The target is UPF0235 protein EYM_04550 from Ignicoccus.

Target sequence: MEELVKVCVKPNSAKSEVVGWEGDCLVVRVDAPPERGKANKELIKLLKKYFKAKDIEIVKGATSKVKLIRVVK

Starting antibody Fv, each chain numbered sequentially: VH: EVQLVESGGGLIQPGGSLRLSCAASGFTFDIYNMSWVRQAPGKGLEWVSVIYVNGSKKYADSVKGRFTISRDNSKNTLYLQMSSLRAEDTAVYYCARLYLIALAYWGQGTMVTVSS VL: DIQMTQSPFTLSASVGDRVTITCRASQSIEGLLNWYQQKPGKAPKLLIYAASYRESGVPSRFSGSESGTDFTLTISSLQPEDFATYYCQQFLSSPGTFGQGTKVEIK

Co-folded model of the target and the binder:
Amino acid sequence: MEELVKVCVKPNSAKSEVVGWEGDCLVVRVDAPPERGKANKELIKLLKKYFKAKDIEIVKGATSKVKLIRVVK
Amino acid sequence: EVQLVESGGGLIQPGGSLRLSCAASGFTFDIYNMSWVRQAPGKGLEWVSVIYVNGSKKYADSVKGRFTISRDNSKNTLYLQMSSLRAEDTAVYYCARLYLIALAYWGQGTMVTVSS
Amino acid sequence: DIQMTQSPFTLSASVGDRVTITCRASQSIEGLLNWYQQKPGKAPKLLIYAASYRESGVPSRFSGSESGTDFTLTISSLQPEDFATYYCQQFLSSPGTFGQGTKVEIK
């Protein structure tokens, strides 16, 4: 089953964590810089664990703090 | 099958109050954000209000202070309490399920007419 | 807040025509835009989500694209059932705002 999730990322945070839903956006802190896809890699790792997903894909917003994520369970 | 059925519309005088209901079936109601969207006759779509799973609510400026969105998860029902109604509130009111990014499921709407 | 401006307001077309409807956002919305179709007396129907992805059951003649803050819905060969009003909606903010609509009429 696939789901699309709007995710709002806060990079350069003290720790990586899923903060929770703020409206329709899942707020996520990432303890990595945005450069060279480091924040994206940490985000995918975190969301894969959080959703217990087989796969996580960034569909939109790869270079943006607001991302559209496909979750494959 | 996902179904959303609105009820409670009708003719009301300006200044009056009305409560709309939206009966939901075919999905796990309590894990979805729910929304009201209205459409005045011959006009475009206007979001009115949203209630999120965590219970937080938002309203369009045009209805803030007059309308209250609520839900009863035990009855799979979304509500819109409308008060201090005005002629410009005349519209078809749609119940819609906000699934993450889109309003993929809509009811057929209930008509509210505010007229003396 | 984010304003969505649709053009044209009304479009006259014939069966078989290529139809293009434009929606412009007042700021960057990261491709977070949906397109809806509405026929008279009916509820809106989701066509396109996230600018370019077709919803299940939507014919391939419908496509969406983006360039900056401009978003386009294209119907490659208009069919009789496509005469309707089309709305865009941004969903960067919560809740998202709609464009004012584009009515596609028979010529």

All structures and binding outcomes described here come from computation, and none has been measured.

The first candidate combines light-chain Leu92Asp and Ser94Glu and is a far poorer predicted binder than the starting design, which remains the reference. Leu92 lies against target Val66 and makes a backbone hydrogen bond to target Lys6, while Ser94 grazes target Gly23 and Asp24. The variant cannot be placed reliably, so its contacts are unknown. Losing nonpolar packing and bringing negative charge near target Asp24 are both plausible causes.

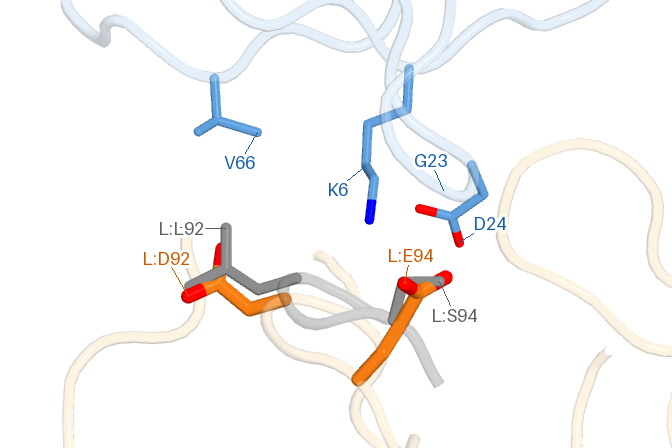
Light-chain Leu92Asp and Ser94Glu are overlaid on the starting pose near target Lys6, Gly23, Asp24 and Val66, with old side chains gray, new ones orange and target residues blue. Throughout, dashed lines are the polar contacts of just the one model drawn; some don't hold up in repeat predictions, and the text doesn't count them.

Heavy-chain Asn33Ser is predicted to be tolerated without benefit, and the reference is unchanged. In CDR-H1, Asn33 only skims target Gly23 and Asp24, and the shorter serine makes no persistent contact, so there is apparently little to lose.

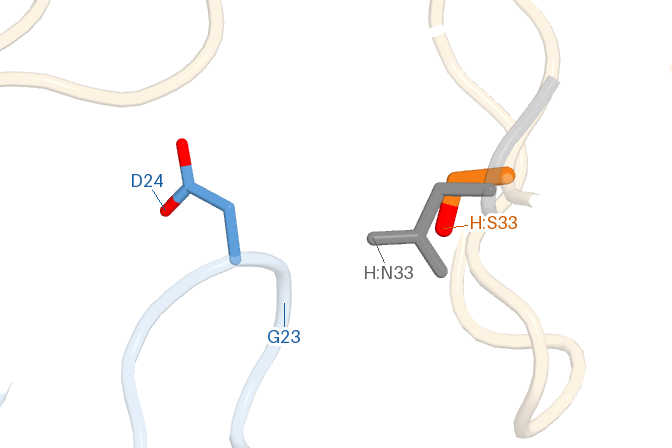
Heavy-chain Asn33Ser is shown with target Gly23 and Asp24.

Light-chain Glu30Asn gives a better predicted binder, which becomes the reference. The CDR-L1 glutamate rests against target Ser64, whereas asparagine hydrogen-bonds to that serine and to the backbone of target Val66, and also meets target Gly61. A short amide that both donates and accepts hydrogen bonds probably suits this loop and strand edge. Light-chain Tyr53 meanwhile loses contact with target Val59.

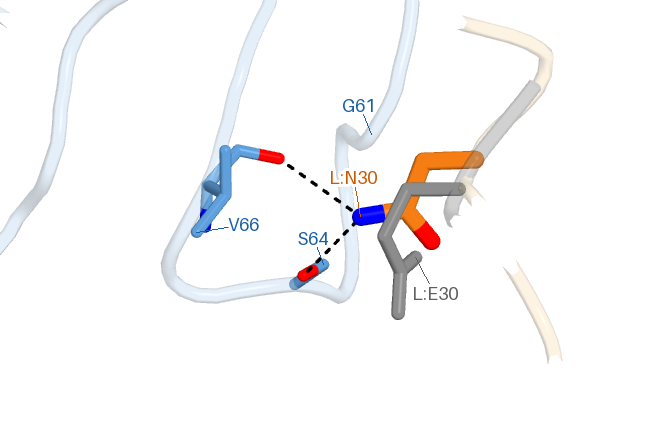
Light-chain Glu30Asn is shown with target Gly61, Ser64 and Val66.

Heavy-chain Asn33Trp is predicted to be advantageous and is carried forward. Asparagine has no stable partner in the reference, but tryptophan reaches target Trp21 and Asp24, suggesting that its broad indole fills space the small side chains leave open. Elsewhere, light-chain Phe91 replaces heavy-chain Ile101 against target Leu68, and light-chain Tyr53 loses a hydrogen bond to target Arg70.

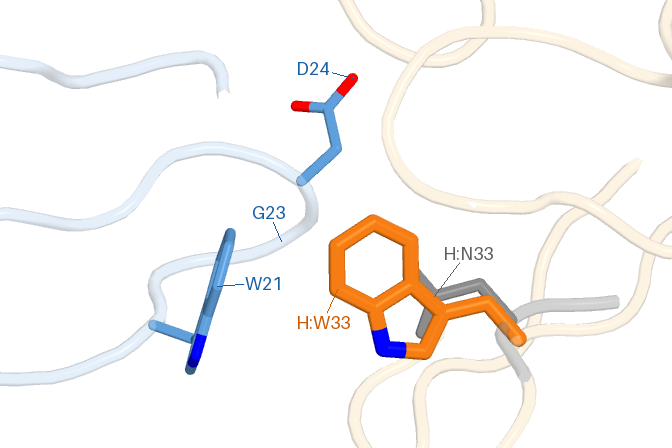
Heavy-chain Asn33Trp is shown with target Trp21, Gly23 and Asp24.

Together, heavy-chain Trp33His and light-chain Tyr53Lys are predicted to be severely damaging, and neither is kept. Histidine retains the contact with target Asp24 but not with target Trp21. In CDR-L2, Tyr53 lies against target Leu4, whereas lysine merely brushes target Val59. Both substitutions remove aromatic surface, and this candidate cannot apportion the loss between them.

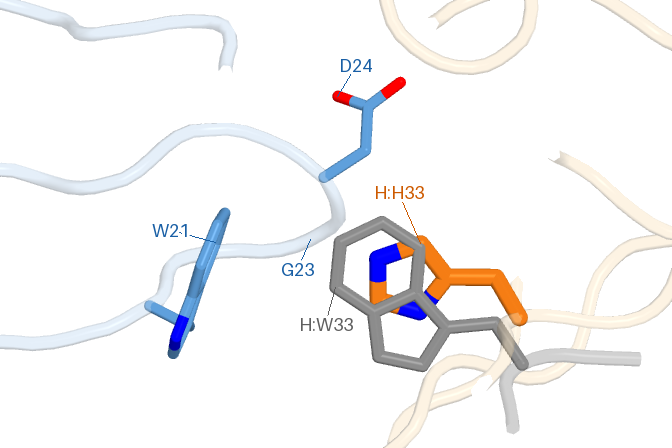
Heavy-chain Trp33His is shown with target Trp21, Gly23 and Asp24.

The candidate with light-chain Ser52Asp and Phe91Tyr is a poorer predicted binder, so the reference stands. Aspartate turns a marginal contact with target Lys60 into a salt bridge. Tyr91 keeps the backbone hydrogen bond to target Lys6 but leaves target Leu68, and heavy-chain Asn54 loses its hydrogen bond to the backbone of target Trp21. The new charge pair seemingly fails to offset these losses, although neither substitution is tested alone.

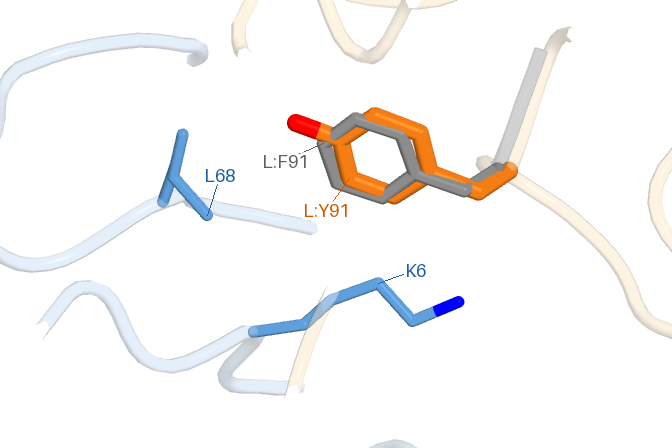
Light-chain Phe91Tyr is shown with target Lys6 and Leu68.

Heavy-chain Lys57Thr with light-chain Ser94Thr is predicted to be tolerated, with no clear gain, and is not adopted. Neither residue at position 57 engages the target steadily. Thr94 packs against and hydrogen-bonds to target Asp24, which serine only grazes, and heavy-chain Tyr52 also bonds to it. Loss of the bond between heavy-chain Asn54 and target Trp21 may cancel these gains.

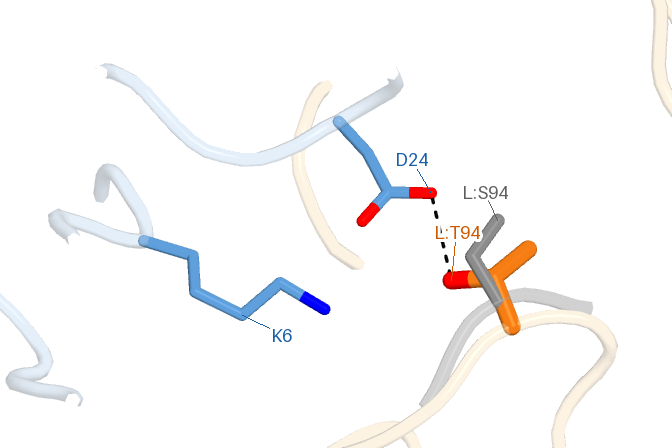
Light-chain Ser94Thr is shown with target Lys6 and Asp24.

Light-chain Phe91Met leaves predicted binding about level, and the reference is retained. Methionine gives up the ring's contact with target Leu68 but preserves the backbone hydrogen bond to target Lys6. An aromatic side chain therefore seems dispensable at this CDR-L3 position.

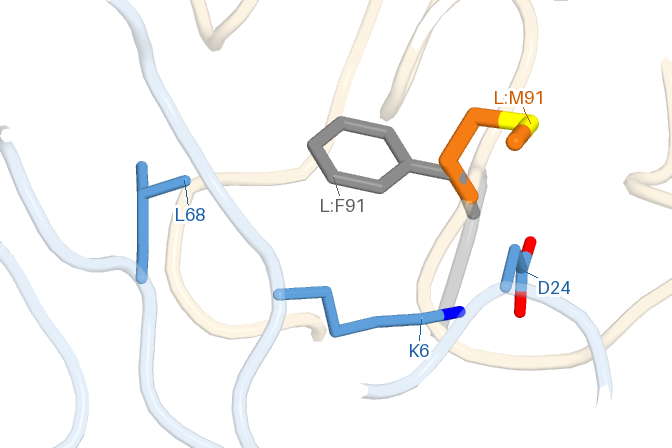
Light-chain Phe91Met is shown with target Lys6, Asp24 and Leu68.

Combining heavy-chain Leu100Phe with light-chain Leu32Phe yields a better predicted binder, and both enter the reference. In CDR-H3, Leu100 contacts target Glu3, and phenylalanine adds target Val5 and Trp21. In CDR-L1, Leu32 contacts target Leu68, and phenylalanine adds target Lys6, Lys60, Val66 and Lys67. The rings plausibly cover more nonpolar surface, including the aliphatic parts of the lysines, but neither can be credited separately. Heavy-chain Tyr99, Ile101 and Ala102 also close around target Met1. Against these gains, heavy-chain Tyr99 loses its hydrogen bond to target Glu3, and light-chain Asn30 loses its packing against target Gly61 and its bond to target Ser64.

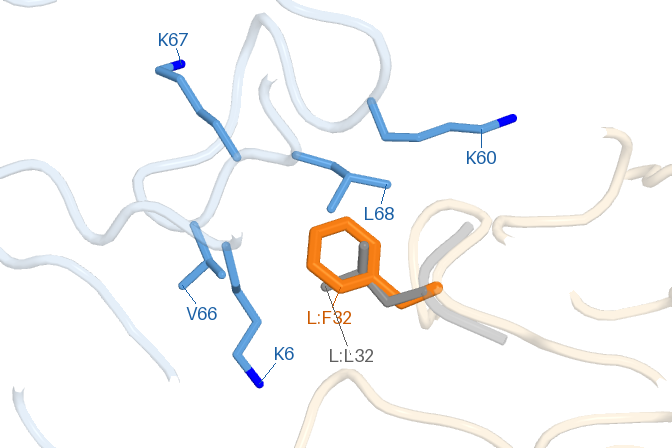
Light-chain Leu32Phe is shown with target Lys6, Lys60, Val66, Lys67 and Leu68.

Light-chain Asn30Gly is predicted to be damaging and is discarded. Asn30 now only skims target Lys60 and Ser64, and glycine keeps just a faint contact with the lysine. However, light-chain Phe32 also loses its packing against target Lys60, so the flexible glycine may loosen the loop that positions the ring.

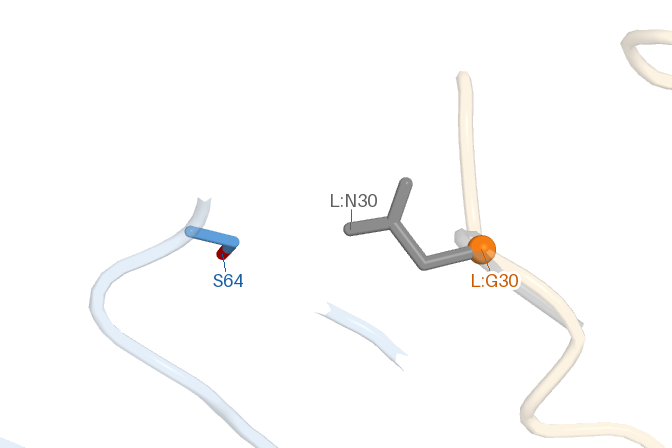
Light-chain Asn30Gly is shown with target Ser64.

With heavy-chain Trp33Tyr, the candidate is a much poorer predicted binder, and tryptophan stays. Tyrosine still meets target Asp24 but loses target Trp21, while heavy-chain Tyr99 and Ile101 disengage from target Met1. A single ring apparently cannot stand in for the indole.

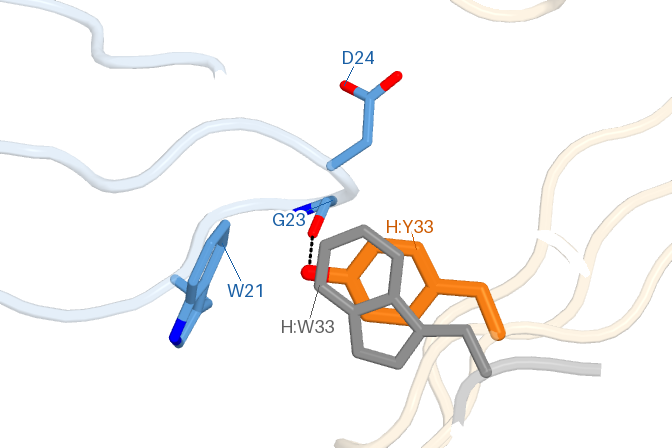
Heavy-chain Trp33Tyr is shown with target Trp21, Gly23 and Asp24.

Light-chain Leu92Phe and Ser93Gly are jointly predicted to be neutral and do not displace the reference. Like leucine, Phe92 rests against target Val66 and makes a backbone hydrogen bond to target Lys6. Position 93 hardly reaches that lysine as either serine or glycine. The similar contacts are consistent with the similar outcome.

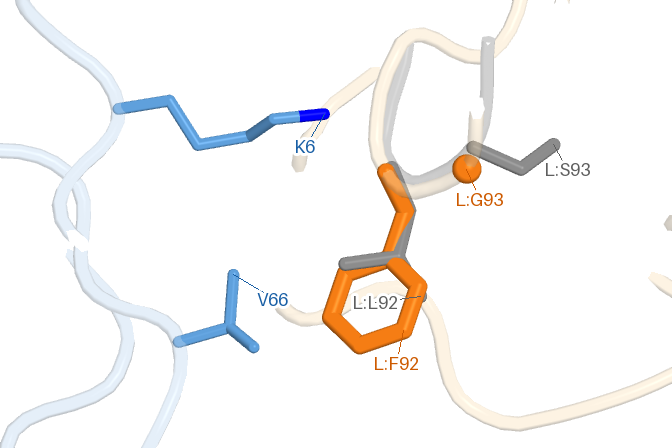
Light-chain Leu92Phe and Ser93Gly are shown with target Lys6 and Val66.

Light-chain Gly31Ser is predicted to be strongly damaging and is not retained. Serine packs against target Lys60, which glycine only grazes, yet heavy-chain Tyr99, Ile101 and Ala102 all lose target Met1. The local contact does not explain the result. Even a small side chain here may alter the loop or shift the whole antibody on the target.

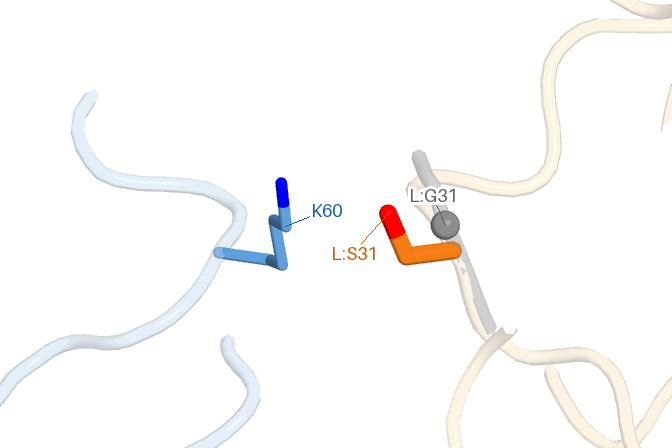
Light-chain Gly31Ser is shown with target Lys60.

Heavy-chain Trp33His, now made alone, gives a far poorer predicted binder, leaving the reference in place. Histidine contacts target Trp21 and Asp24 just as tryptophan does, but heavy-chain Tyr99, Ile101 and Ala102 again release target Met1. Simply touching the same residues appears insufficient, and the size and nonpolar area of the indole probably matter.

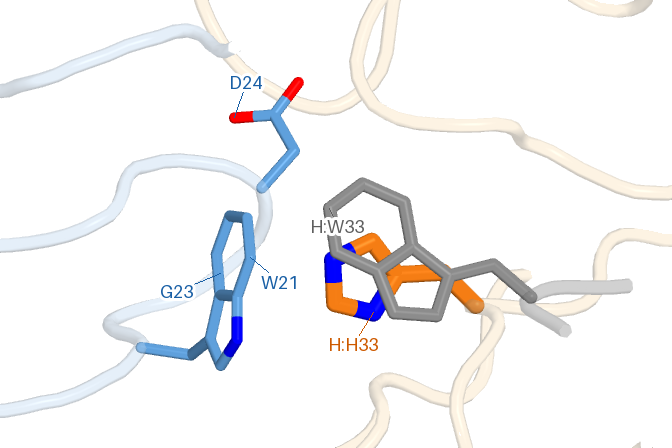
Heavy-chain Trp33His is shown beside target Trp21, Gly23 and Asp24.

Light-chain Phe32Tyr is predicted to be highly damaging, so phenylalanine is kept. Phe32 sits among target Lys6, Lys60, Val66, Lys67 and Leu68, whereas no dependable binding arrangement emerges for the variant. Its added hydroxyl may lack room or a hydrogen-bond partner in this site.

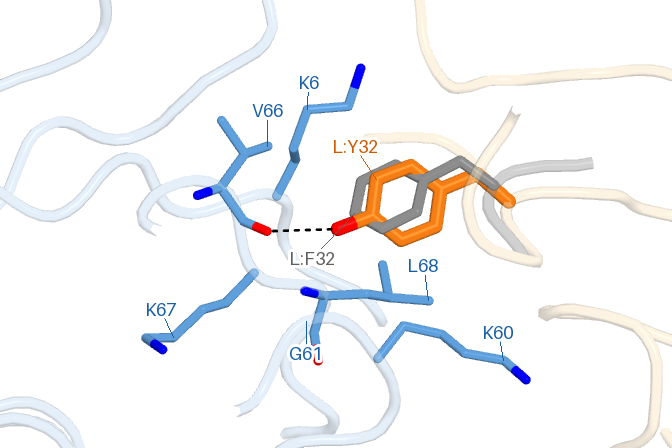
Light-chain Phe32Tyr is shown with target Lys6, Lys60, Gly61, Val66, Lys67 and Leu68.

The heavy-chain Ala102Thr candidate is a much poorer predicted binder and is set aside. Alanine lies against target Met1, while threonine has no lasting target contact. Heavy-chain Tyr99 and Ile101 and light-chain Tyr49 lose the methionine too, suggesting that the branched, more polar side chain disrupts its niche.

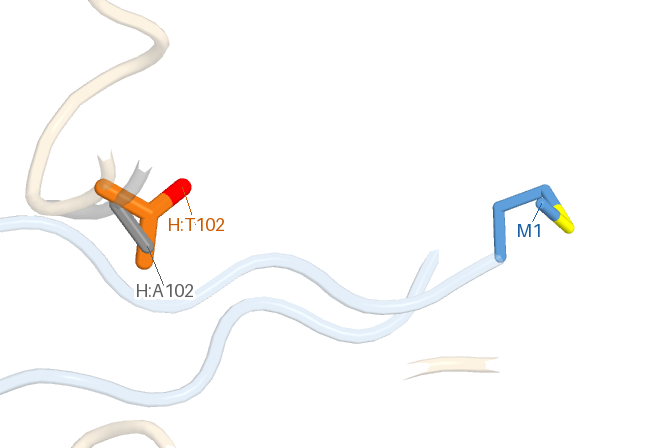
Heavy-chain Ala102Thr is shown with target Met1.

Heavy-chain Phe100Val is predicted to be severely damaging, and the reference holds. Valine keeps target Val5 and gains target Leu4, but loses target Glu3 and Trp21, and the neighboring CDR-H3 residues let go of target Met1. It is probably too short to span the surface that phenylalanine covers.

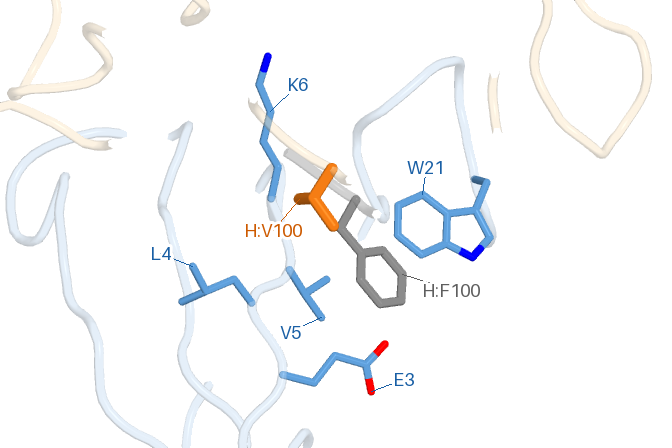
Heavy-chain Phe100Val is shown with target Glu3, Leu4, Val5, Lys6 and Trp21.

The best design overall carries heavy-chain Asn33Trp and Leu100Phe with light-chain Glu30Asn and Leu32Phe. It is a far better predicted binder than the starting design, and its interface is modelled with confidence.

Final sequence: VH: EVQLVESGGGLIQPGGSLRLSCAASGFTFDIYWMSWVRQAPGKGLEWVSVIYVNGSKKYADSVKGRFTISRDNSKNTLYLQMSSLRAEDTAVYYCARLYFIALAYWGQGTMVTVSS VL: DIQMTQSPFTLSASVGDRVTITCRASQSINGFLNWYQQKPGKAPKLLIYAASYRESGVPSRFSGSESGTDFTLTISSLQPEDFATYYCQQFLSSPGTFGQGTKVEIK

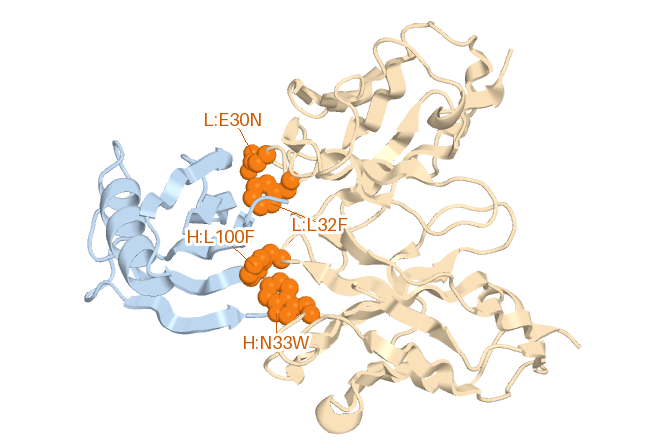
The final complex is shown with the target pale blue, the binder pale orange and side chains that differ from the start as orange spheres.

Against this target, the predictions favor large, mostly nonpolar aromatic side chains at the main packing sites. These are heavy-chain Trp33 against target Trp21 and Asp24, heavy-chain Phe100 across target Glu3, Val5 and Trp21, and light-chain Phe32 among the lysines around target Val66 and Leu68. They also favor very small residues at light-chain Gly31 and heavy-chain Ala102. Contact between CDR-H3 and target Met1 appears worth preserving, since its loss accompanies many of the largest predicted declines.

Polar support in the model comes from light-chain Glu66, paired with target Lys60, and from hydrogen bonds made by heavy-chain Asn54, light-chain Tyr49 and light-chain Glu55 to the target backbone at Trp21, Glu2 and Met1, respectively. Light-chain position 30 fares better as asparagine than as glutamate or glycine. Light-chain positions 91 and 92 make backbone hydrogen bonds to target Lys6 and accept the nonpolar alternatives methionine and phenylalanine, respectively.

The predictions disfavor smaller rings at heavy-chain position 33, valine at heavy-chain position 100, a hydroxyl on light-chain Phe32, enlargement of either small residue, and paired acidic residues at light-chain positions 92 and 94. An added salt bridge or hydrogen bond does not by itself ensure better predicted binding when other contacts are lost.